Substitutions in a minibinder against a beta-lactamase hydrolase-like protein

The target was the beta-lactamase hydrolase-like protein phosphatase-like domain-containing protein from Pseudomonadota.

Target sequence: MQNILYLCILITIIPYERRSMQLYWLSDNIGVCDQISPEDVLELSSCGVKSIICNRPDRESGPDQPDADSIGQASKKLGIEFAFHPVESNFQTEQDASEMAKYLCKLPKPIIAYCRSGGRSTALIGLAEQLQFINLQELE

Starting binder sequence: DQEEEIERLLAEVLELWDILDANGRPPPEPAQQMFVAFLQSDDKDDKIEYLKAMKYLAEREIAKIRQ

Here is the predicted structure of the unmutated complex.
Amino acid sequence: MQNILYLCILITIIPYERRSMQLYWLSDNIGVCDQISPEDVLELSSCGVKSIICNRPDRESGPDQPDADSIGQASKKLGIEFAFHPVESNFQTEQDASEMAKYLCKLPKPIIAYCRSGGRSTALIGLAEQLQFINLQELE
Amino acid sequence: DQEEEIERLLAEVLELWDILDANGRPPPEPAQQMFVAFLQSDDKDDKIEYLKAMKYLAEREIAKIRQ
Repeated sequence: MQNILYLCILITIIPYERRSMQLYWLSDNIGVCDQISPEDVLELSSCGVKSIICNRPDRESGPDQPDADSIGQASKKLGIEFAFHPVESNFQTEQDASEMAKYLCKLPKPIIAYCRSGGRSTALIGLAEQLQFINLQELE
Repeated sequence: DQEEEIERLLAEVLELWDILDANGRPPPEPAQQMFVAFLQSDDKDDKIEYLKAMKYLAEREIAKIRQ
């Protein structure tokens, strides 16, 4: 089963200007990645992504971090649903996982969740599954 | 204490990776990338977050083997 177009495109093609997304699929319909740009939303759209969840608070890494709103506006232009569900590193609560599960169940699939590195989004989804709020294999 | 939690989580991750290795499986590729980020980070909250994600990814792979 294909899960990934390929982990990294040749990032070195434009070394100082463009970052390659590090996208990983947890299931056929749910994936995680590192921080995206508004331009990356176009690439996600071309891969068939229908929804994006941002788990990263704004200004976490200073003013150069793309605001969630800019990602949301790029998503809207391409017909991609956008949810802003910021959580702090290492301070994910049961309520945070419950809210994440609601988005994962409700939003059109496939869904990509992102944060700084994808780790927070992965851990949050893992907590939601551990607490039995979701089953990734049952989400379609 | 965050330093104790980091040490405990890392030990758990490495134990899970030993199980994967015994079954002929590498650590999941995103977990390998998170391990590099973990080693490079100075932020203890980020380190714990990476380790929790790595643990989850390893547990998923092990569950596939035991199916």

Every structure and outcome below reflects how a prediction model saw the interface, and none was measured in a lab.

1. Glutamate in place of Leu57, on the binder's third helix, was predicted to impair binding. The leucine had rested against target Tyr24 and Thr122, and the variant could not be placed reliably on the target. A carboxylate probably made a poor replacement for a nonpolar side chain there. The starting design remained the parent, the design on which the next variant was built.

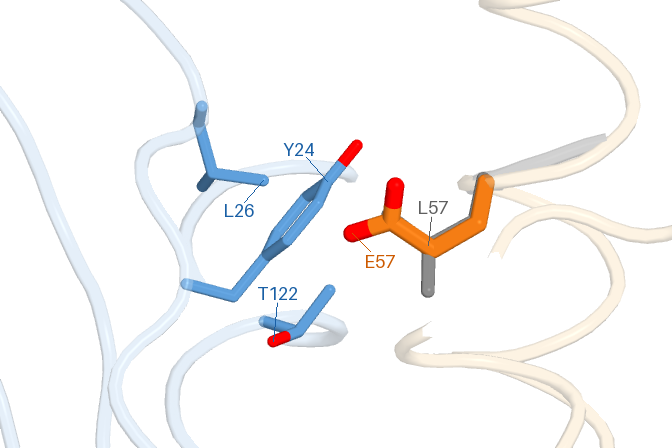
Glutamate in place of Leu57, overlaid on the parent's pose near target Tyr24, Leu26 and Thr122, with the old side chain gray, the new one orange and target residues blue. The close-ups each come from a single predicted structure, whose polar contacts are dashed; the text follows the consensus of the predictions, so the two can differ.

2. Tryptophan in place of Gln33, on the second helix, was predicted to be neutral. Both side chains only grazed target Gln22, so the large ring found little to rest on. The pose shifted, binder Lys52 lost its hydrogen bond to target Asn90, and the substitution was not kept.

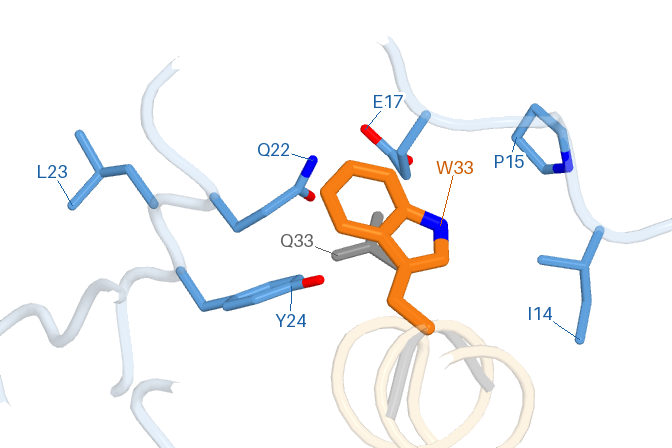
Tryptophan in place of Gln33 near target Gln22 and Tyr24, with the parent overlaid on the new pose.

3. Lysine in place of Leu57 was predicted to be deleterious and was dropped. Where leucine had met target Tyr24 and Thr122, lysine left no dependable binding arrangement. Since both charges had now failed, the loss of hydrophobic character seemed a likelier cause than the sign of the charge.

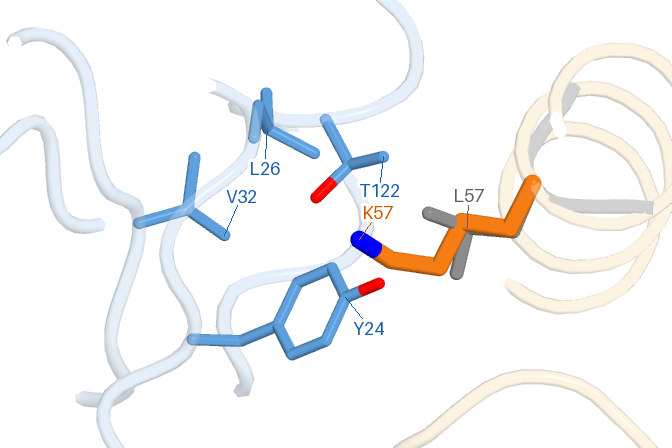
Lysine in place of Leu57, overlaid on the parent's pose near target Tyr24, Leu26 and Thr122.

4. With histidine in place of Asp45, on the third helix, predicted binding worsened. The aspartate had hydrogen-bonded to target Asn90 and lain against both it and Phe91, whereas the variant had no convincing placement. The bulkier ring may have been unable to reproduce that polar fit, and Asp45 stayed.

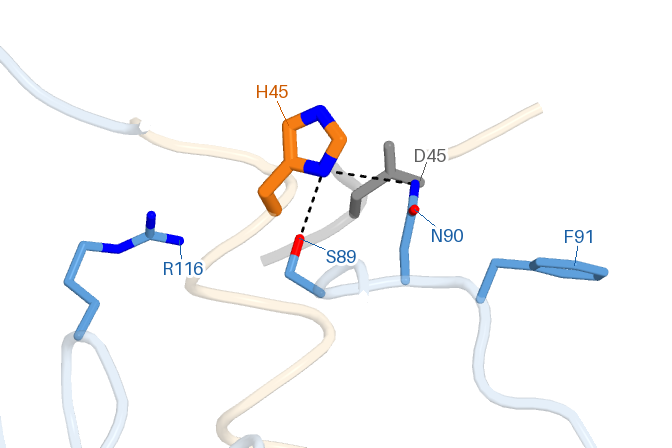
Histidine in place of Asp45, with target Ser89, Asn90 and Phe91.

5. Tyrosine in place of Glu49, a turn further along, was predicted to impair binding. The glutamate had formed a hydrogen bond to target Ser89 and a salt bridge to Arg120 while touching Gly119. The variant could not be docked with confidence, plausibly because a large neutral ring did not suit a site that favored a carboxylate. It was discarded.

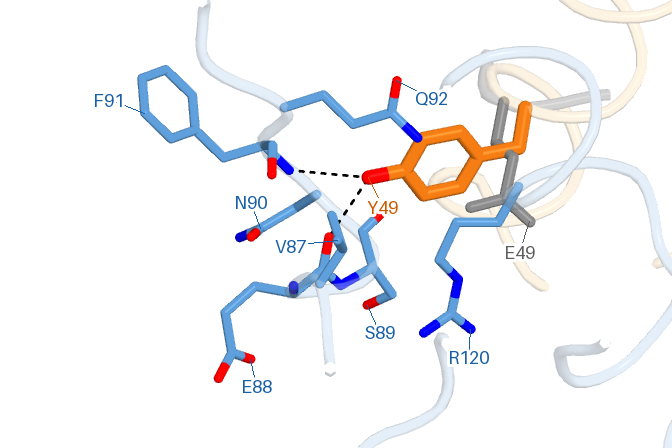
Tyrosine in place of Glu49, with target Ser89, Asn90 and Arg120.

6. Glutamate in place of Asp46, on the third helix, left predicted binding about the same. The longer acid kept the salt bridge to target Arg116 but lost the hydrogen bond to Ser89, while binder Tyr50 gained one to target Ser117. These changes may have offset each other, and the parent was retained.

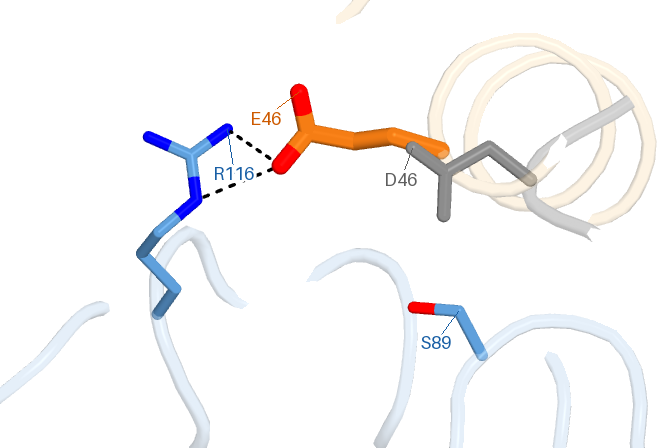
Glutamate in place of Asp46, with target Ser89 and Arg116.

7. Phenylalanine in place of Tyr50, on the third helix, was predicted to improve binding greatly. Tyrosine had contacted target Ser117, and phenylalanine reached Gly119 as well. The pose shifted: binder Gln33 and Met34 took over from Pro30 against target Tyr24, Met34 moved from target Gly119 to Thr122, and binder Asp45 lost its packing with target Asn90. Removing the hydroxyl, which is costly to bury without a good partner, may have let the ring settle closer. This variant became the parent.

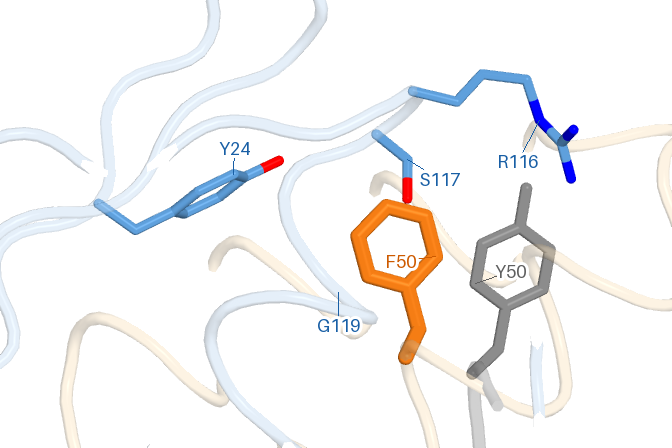
Phenylalanine in place of Tyr50, with target Tyr24, Ser117 and Gly119.

8. Methionine in place of Ala37, on the second helix, was predicted to be deleterious. Alanine had only brushed target Tyr24, while methionine reached Ser117 and the pose moved. Some earlier contacts returned, but binder Asp43 lost a salt bridge to target Arg116, and binder Asp46 lost its packing against target Arg116 and Ser117. The extra bulk may have displaced these acids, and Ala37 was kept.

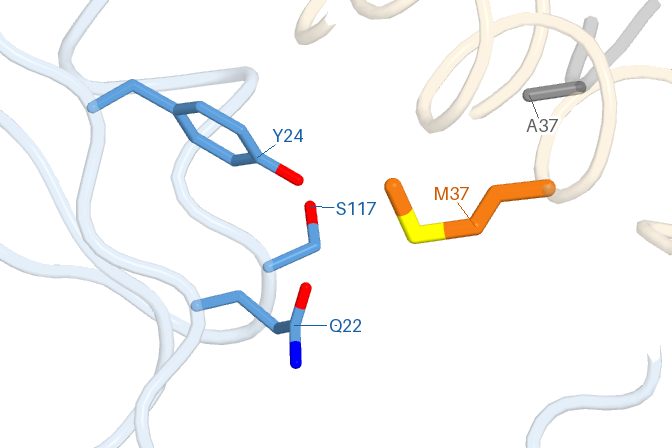
Methionine in place of Ala37, with target Gln22, Tyr24 and Ser117.

9. Glutamate in place of Gln33 and tryptophan in place of Tyr56 were together predicted to be beneficial. Binder position 33 stayed against target Tyr24. On the third helix, tryptophan preserved tyrosine's contacts with target Gly126 and Glu129, including the hydrogen bond to Glu129, and also covered Leu26, Thr122, Gln130 and Leu136. Binder Arg60 exchanged a hydrogen bond to the target Leu26 backbone for a salt bridge to Glu129. The indole's broad coverage was a plausible source of the gain, but neither substitution was tested alone. Both entered the parent.

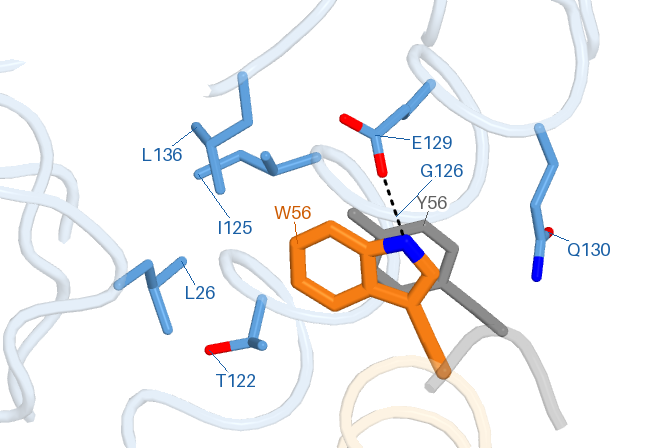
Tryptophan in place of Tyr56, with target Leu26, Thr122, Gly126, Glu129 and Leu136.

10. Tyrosine in place of Glu49 and histidine in place of Trp56 were predicted to impair binding severely. Glu49 had been bonded to target Ser89, Gln92, Arg120 and the Asn90 backbone, and Trp56 had covered the patch around target Gly126. No reliable complex emerged, and the pair was dropped. Tyrosine had already been unfavorable at position 49, so histidine's share was unclear.

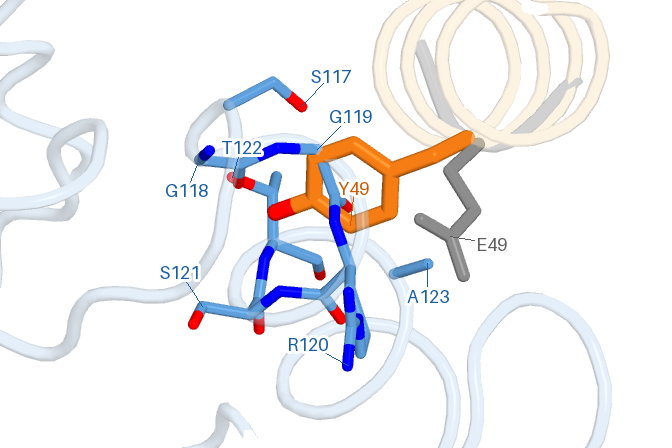
Tyrosine in place of Glu49, overlaid on the parent's pose near target Gly119, Arg120 and Ala123.

11. Arginine in place of Phe50 was predicted to be strongly deleterious. The phenyl ring had lain against target Ser117 and Gly119, and the variant found no trustworthy pose. A charged group was probably hard to accommodate against that close-fitting surface, so Phe50 stayed.

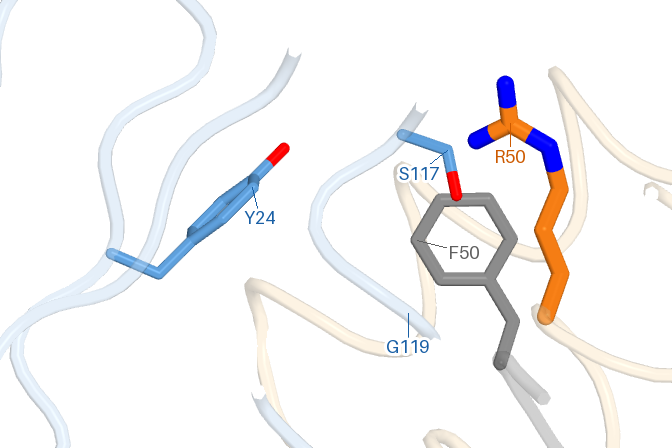
Arginine in place of Phe50, with target Tyr24, Ser117 and Gly119.

12. Methionine in place of both Gln40 and Arg60 weakened predicted binding. On the second helix, Met40 reached target Tyr16, where glutamine had made no lasting contact. On the third, Met60 still touched target Glu129 but lacked arginine's salt bridge to it and the contact with target Leu136. Losing the charge pair may have outweighed the new contact, although the effects were not separated. Neither substitution was kept.

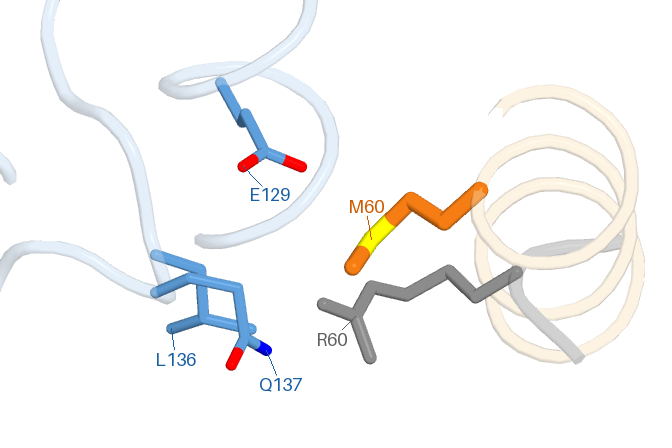
Methionine in place of Arg60, with target Glu129, Leu136 and Gln137.

13. Alanine in place of Leu57 was predicted to impair binding greatly and was rejected. In this parent the leucine only skimmed target Leu26, so losing that contact hardly explained the result. Elsewhere, binder Glu49 lost its salt bridge to target Arg120, and binder Arg60 left target Leu136. Taken with the charged replacements, this suggested that leucine's nonpolar bulk helped position the third helix.

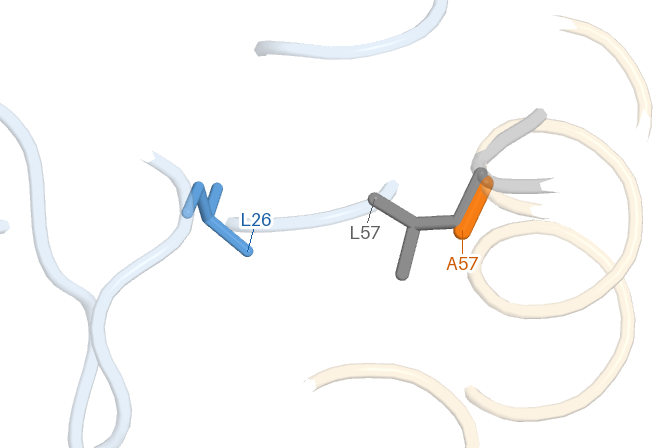
Alanine in place of Leu57, with target Leu26.

14. Arginine in place of Lys52, on the third helix, was predicted to be neutral. Lysine had made only glancing contact with target Asn90 and Ala123, while arginine hydrogen-bonded to Asn90. Competition from water may have left that bond with little net value, and the parent kept lysine.

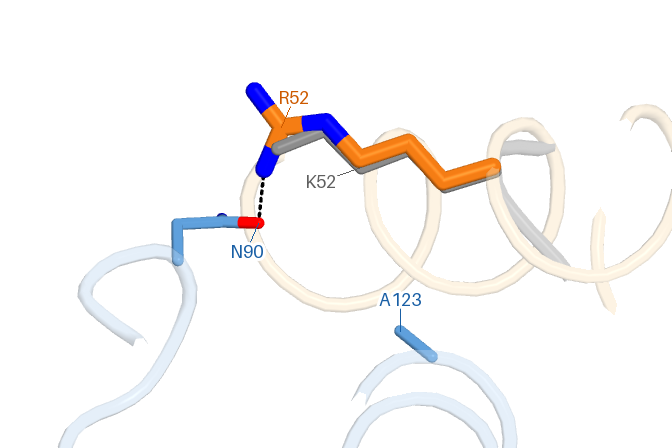
Arginine in place of Lys52, with target Asn90 and Ala123.

15. Leucine in place of Phe50, combined with asparagine in place of Arg60, was predicted to be highly deleterious. The variant could not be positioned reliably and was set aside. Leucine lacked the flat ring that had met target Ser117 and Gly119, and asparagine lacked the reach and charge to form a salt bridge with target Glu129. Either or both could have been responsible.

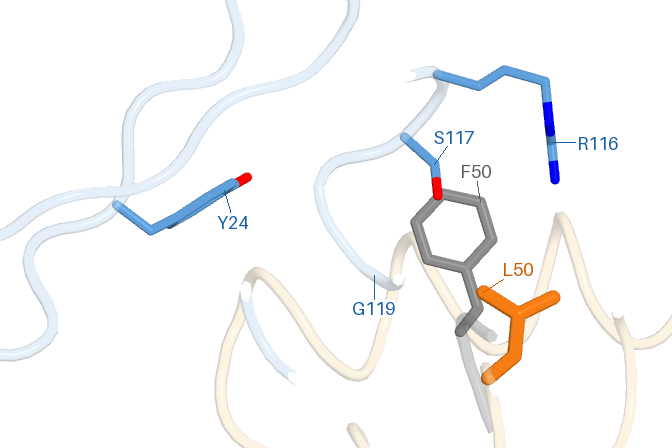
Leucine in place of Phe50, with target Tyr24, Ser117 and Gly119.

16. Aspartate in place of Glu49, combined with glutamine in place of Glu59, was predicted to improve binding. Asp49 kept the hydrogen bonds to target Ser89 and the Asn90 backbone and still lay against Gly119 and Arg120, but gave up the Gln92 hydrogen bond and the Arg120 salt bridge. Position 59, further along the same helix, remained at the fringe of target Gln130, and the backbone of binder Asp45 lost a hydrogen bond to target Asn90. The contacts did not explain the gain. Both substitutions were carried forward.

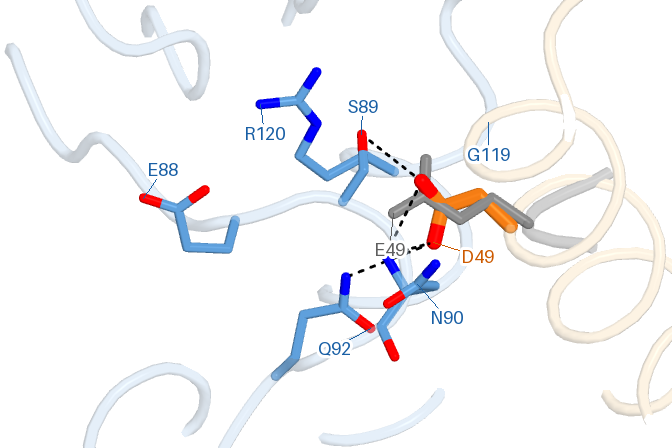
Aspartate in place of Glu49, with target Ser89, Asn90, Gln92 and Arg120.

17. With histidine in place of both Asp45 and Asp49, predicted binding fell sharply. Both acids had engaged target Ser89 and Asn90. His45 made no persistent contact, while His49 hydrogen-bonded to target Gln92 and lay against Ala123 and Leu127. Binder Ile48 also lost touch with target Asn90. The new contacts apparently could not make up for releasing Ser89 and Asn90, and both aspartates stayed.

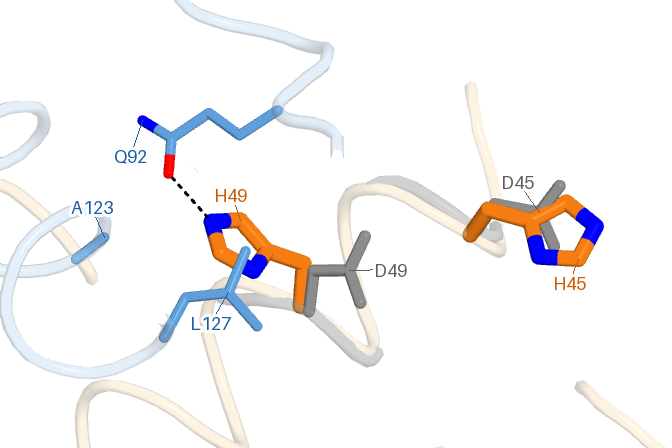
Histidine in place of Asp49 and Asp45, with target Gln92, Ala123 and Leu127 and the parent overlaid on the new pose.

18. Leucine in place of Gln2 and lysine in place of Pro30 were predicted to be strongly deleterious. Position 2, on the first helix, scarcely reached target Asn90 either way. Proline had lightly touched target Tyr24, Trp25 and Leu26, whereas lysine pressed against Tyr24. Binder Met34, Asp46 and Arg60 lost packing with target Tyr24, Ser117 and Glu129, respectively. Lysine may have disturbed the seating of the second helix, though its effect was not isolated. The pair was dropped.

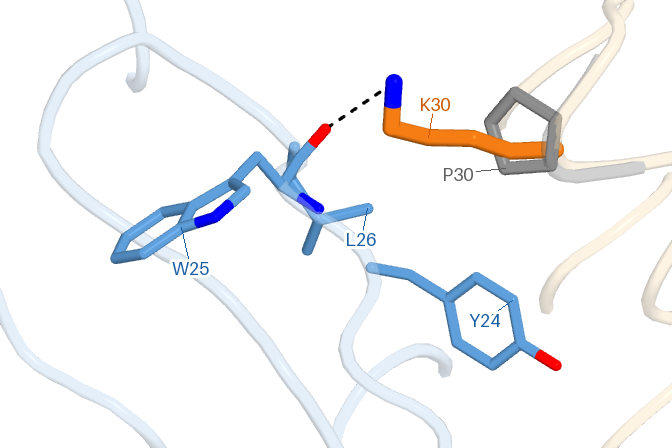
Lysine in place of Pro30 near target Tyr24, Trp25 and Leu26, with the parent overlaid on the new pose.

19. Asparagine in place of Asp43, in the loop before the third helix, was predicted to be beneficial. The salt bridge to target Arg116 became a hydrogen bond, and binder Asp46 gained packing against that arginine. A neutral amide may have eased repulsion among the nearby binder acids while still holding the arginine. The substitution was kept.

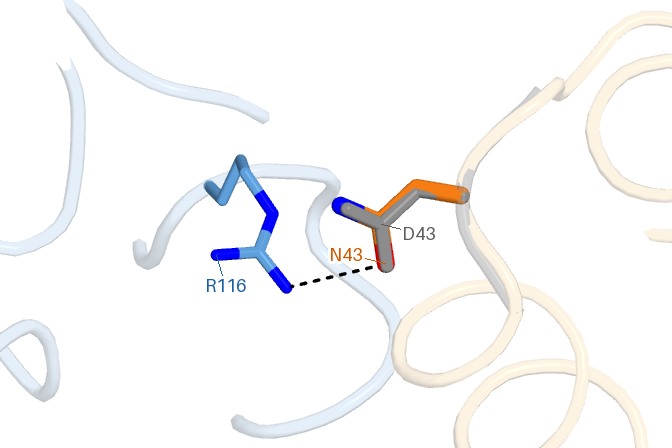
Asparagine in place of Asp43 near target Arg116, with the parent overlaid on the new pose.

Variant 19 was the best design overall, with a confidently modelled interface and far better predicted binding than the start. It carried Glu33, Asn43, Asp49, Phe50, Trp56 and Gln59.

Final binder sequence: DQEEEIERLLAEVLELWDILDANGRPPPEPAQEMFVAFLQSDNKDDKIDFLKAMKWLAQREIAKIRQ

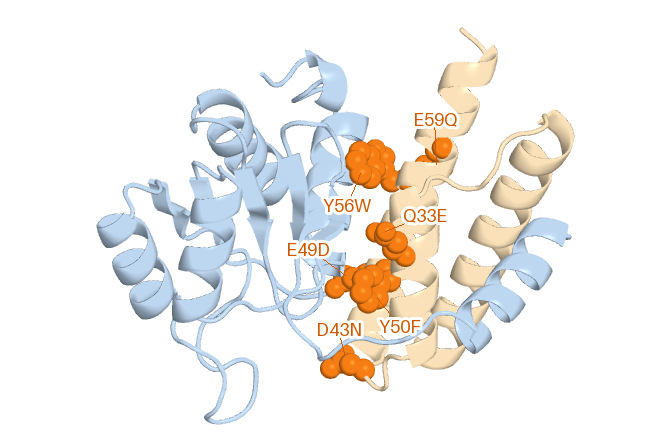
The final complex, with the target pale blue, the binder pale orange and the side chains that differ from the start as orange spheres.

The predictions favored an interface carried mainly by the binder's third helix. Its early part called for carboxylates: Asp45 and Asp49 against target Ser89 and Asn90, and either aspartate or glutamate at 46 against target Arg116, with a neutral asparagine nearby at binder position 43. In the middle, phenylalanine at 50, against target Ser117 and Gly119, gave the clearest gain from a single substitution, and position 57 favored leucine despite its scant contact in later parents.

Toward the helix's end, the favored designs spread Trp56 over target Leu26, Thr122, Gly126 and Leu136, and paired binder Arg60 with target Glu129. In the final model, binder Gln59 hydrogen-bonded to target Gln130, binder Glu33 and Met34 covered target Tyr24, and binder Trp17, Gln32 and Phe35 met target Leu7. Glu33 with Trp56, and Asp49 with Gln59, were supported only as pairs.

The predictions disfavored charge or a small side chain at binder position 57, tyrosine or arginine at 50, rings in place of the acids at 45 and 49, and methionine's bulk at 37. Variants that replaced Arg60 or Pro30 also fared worse, though always alongside another substitution. An added contact was not enough to improve predicted binding, least of all when it cost existing contacts with the target loops around Asn90 and Arg116.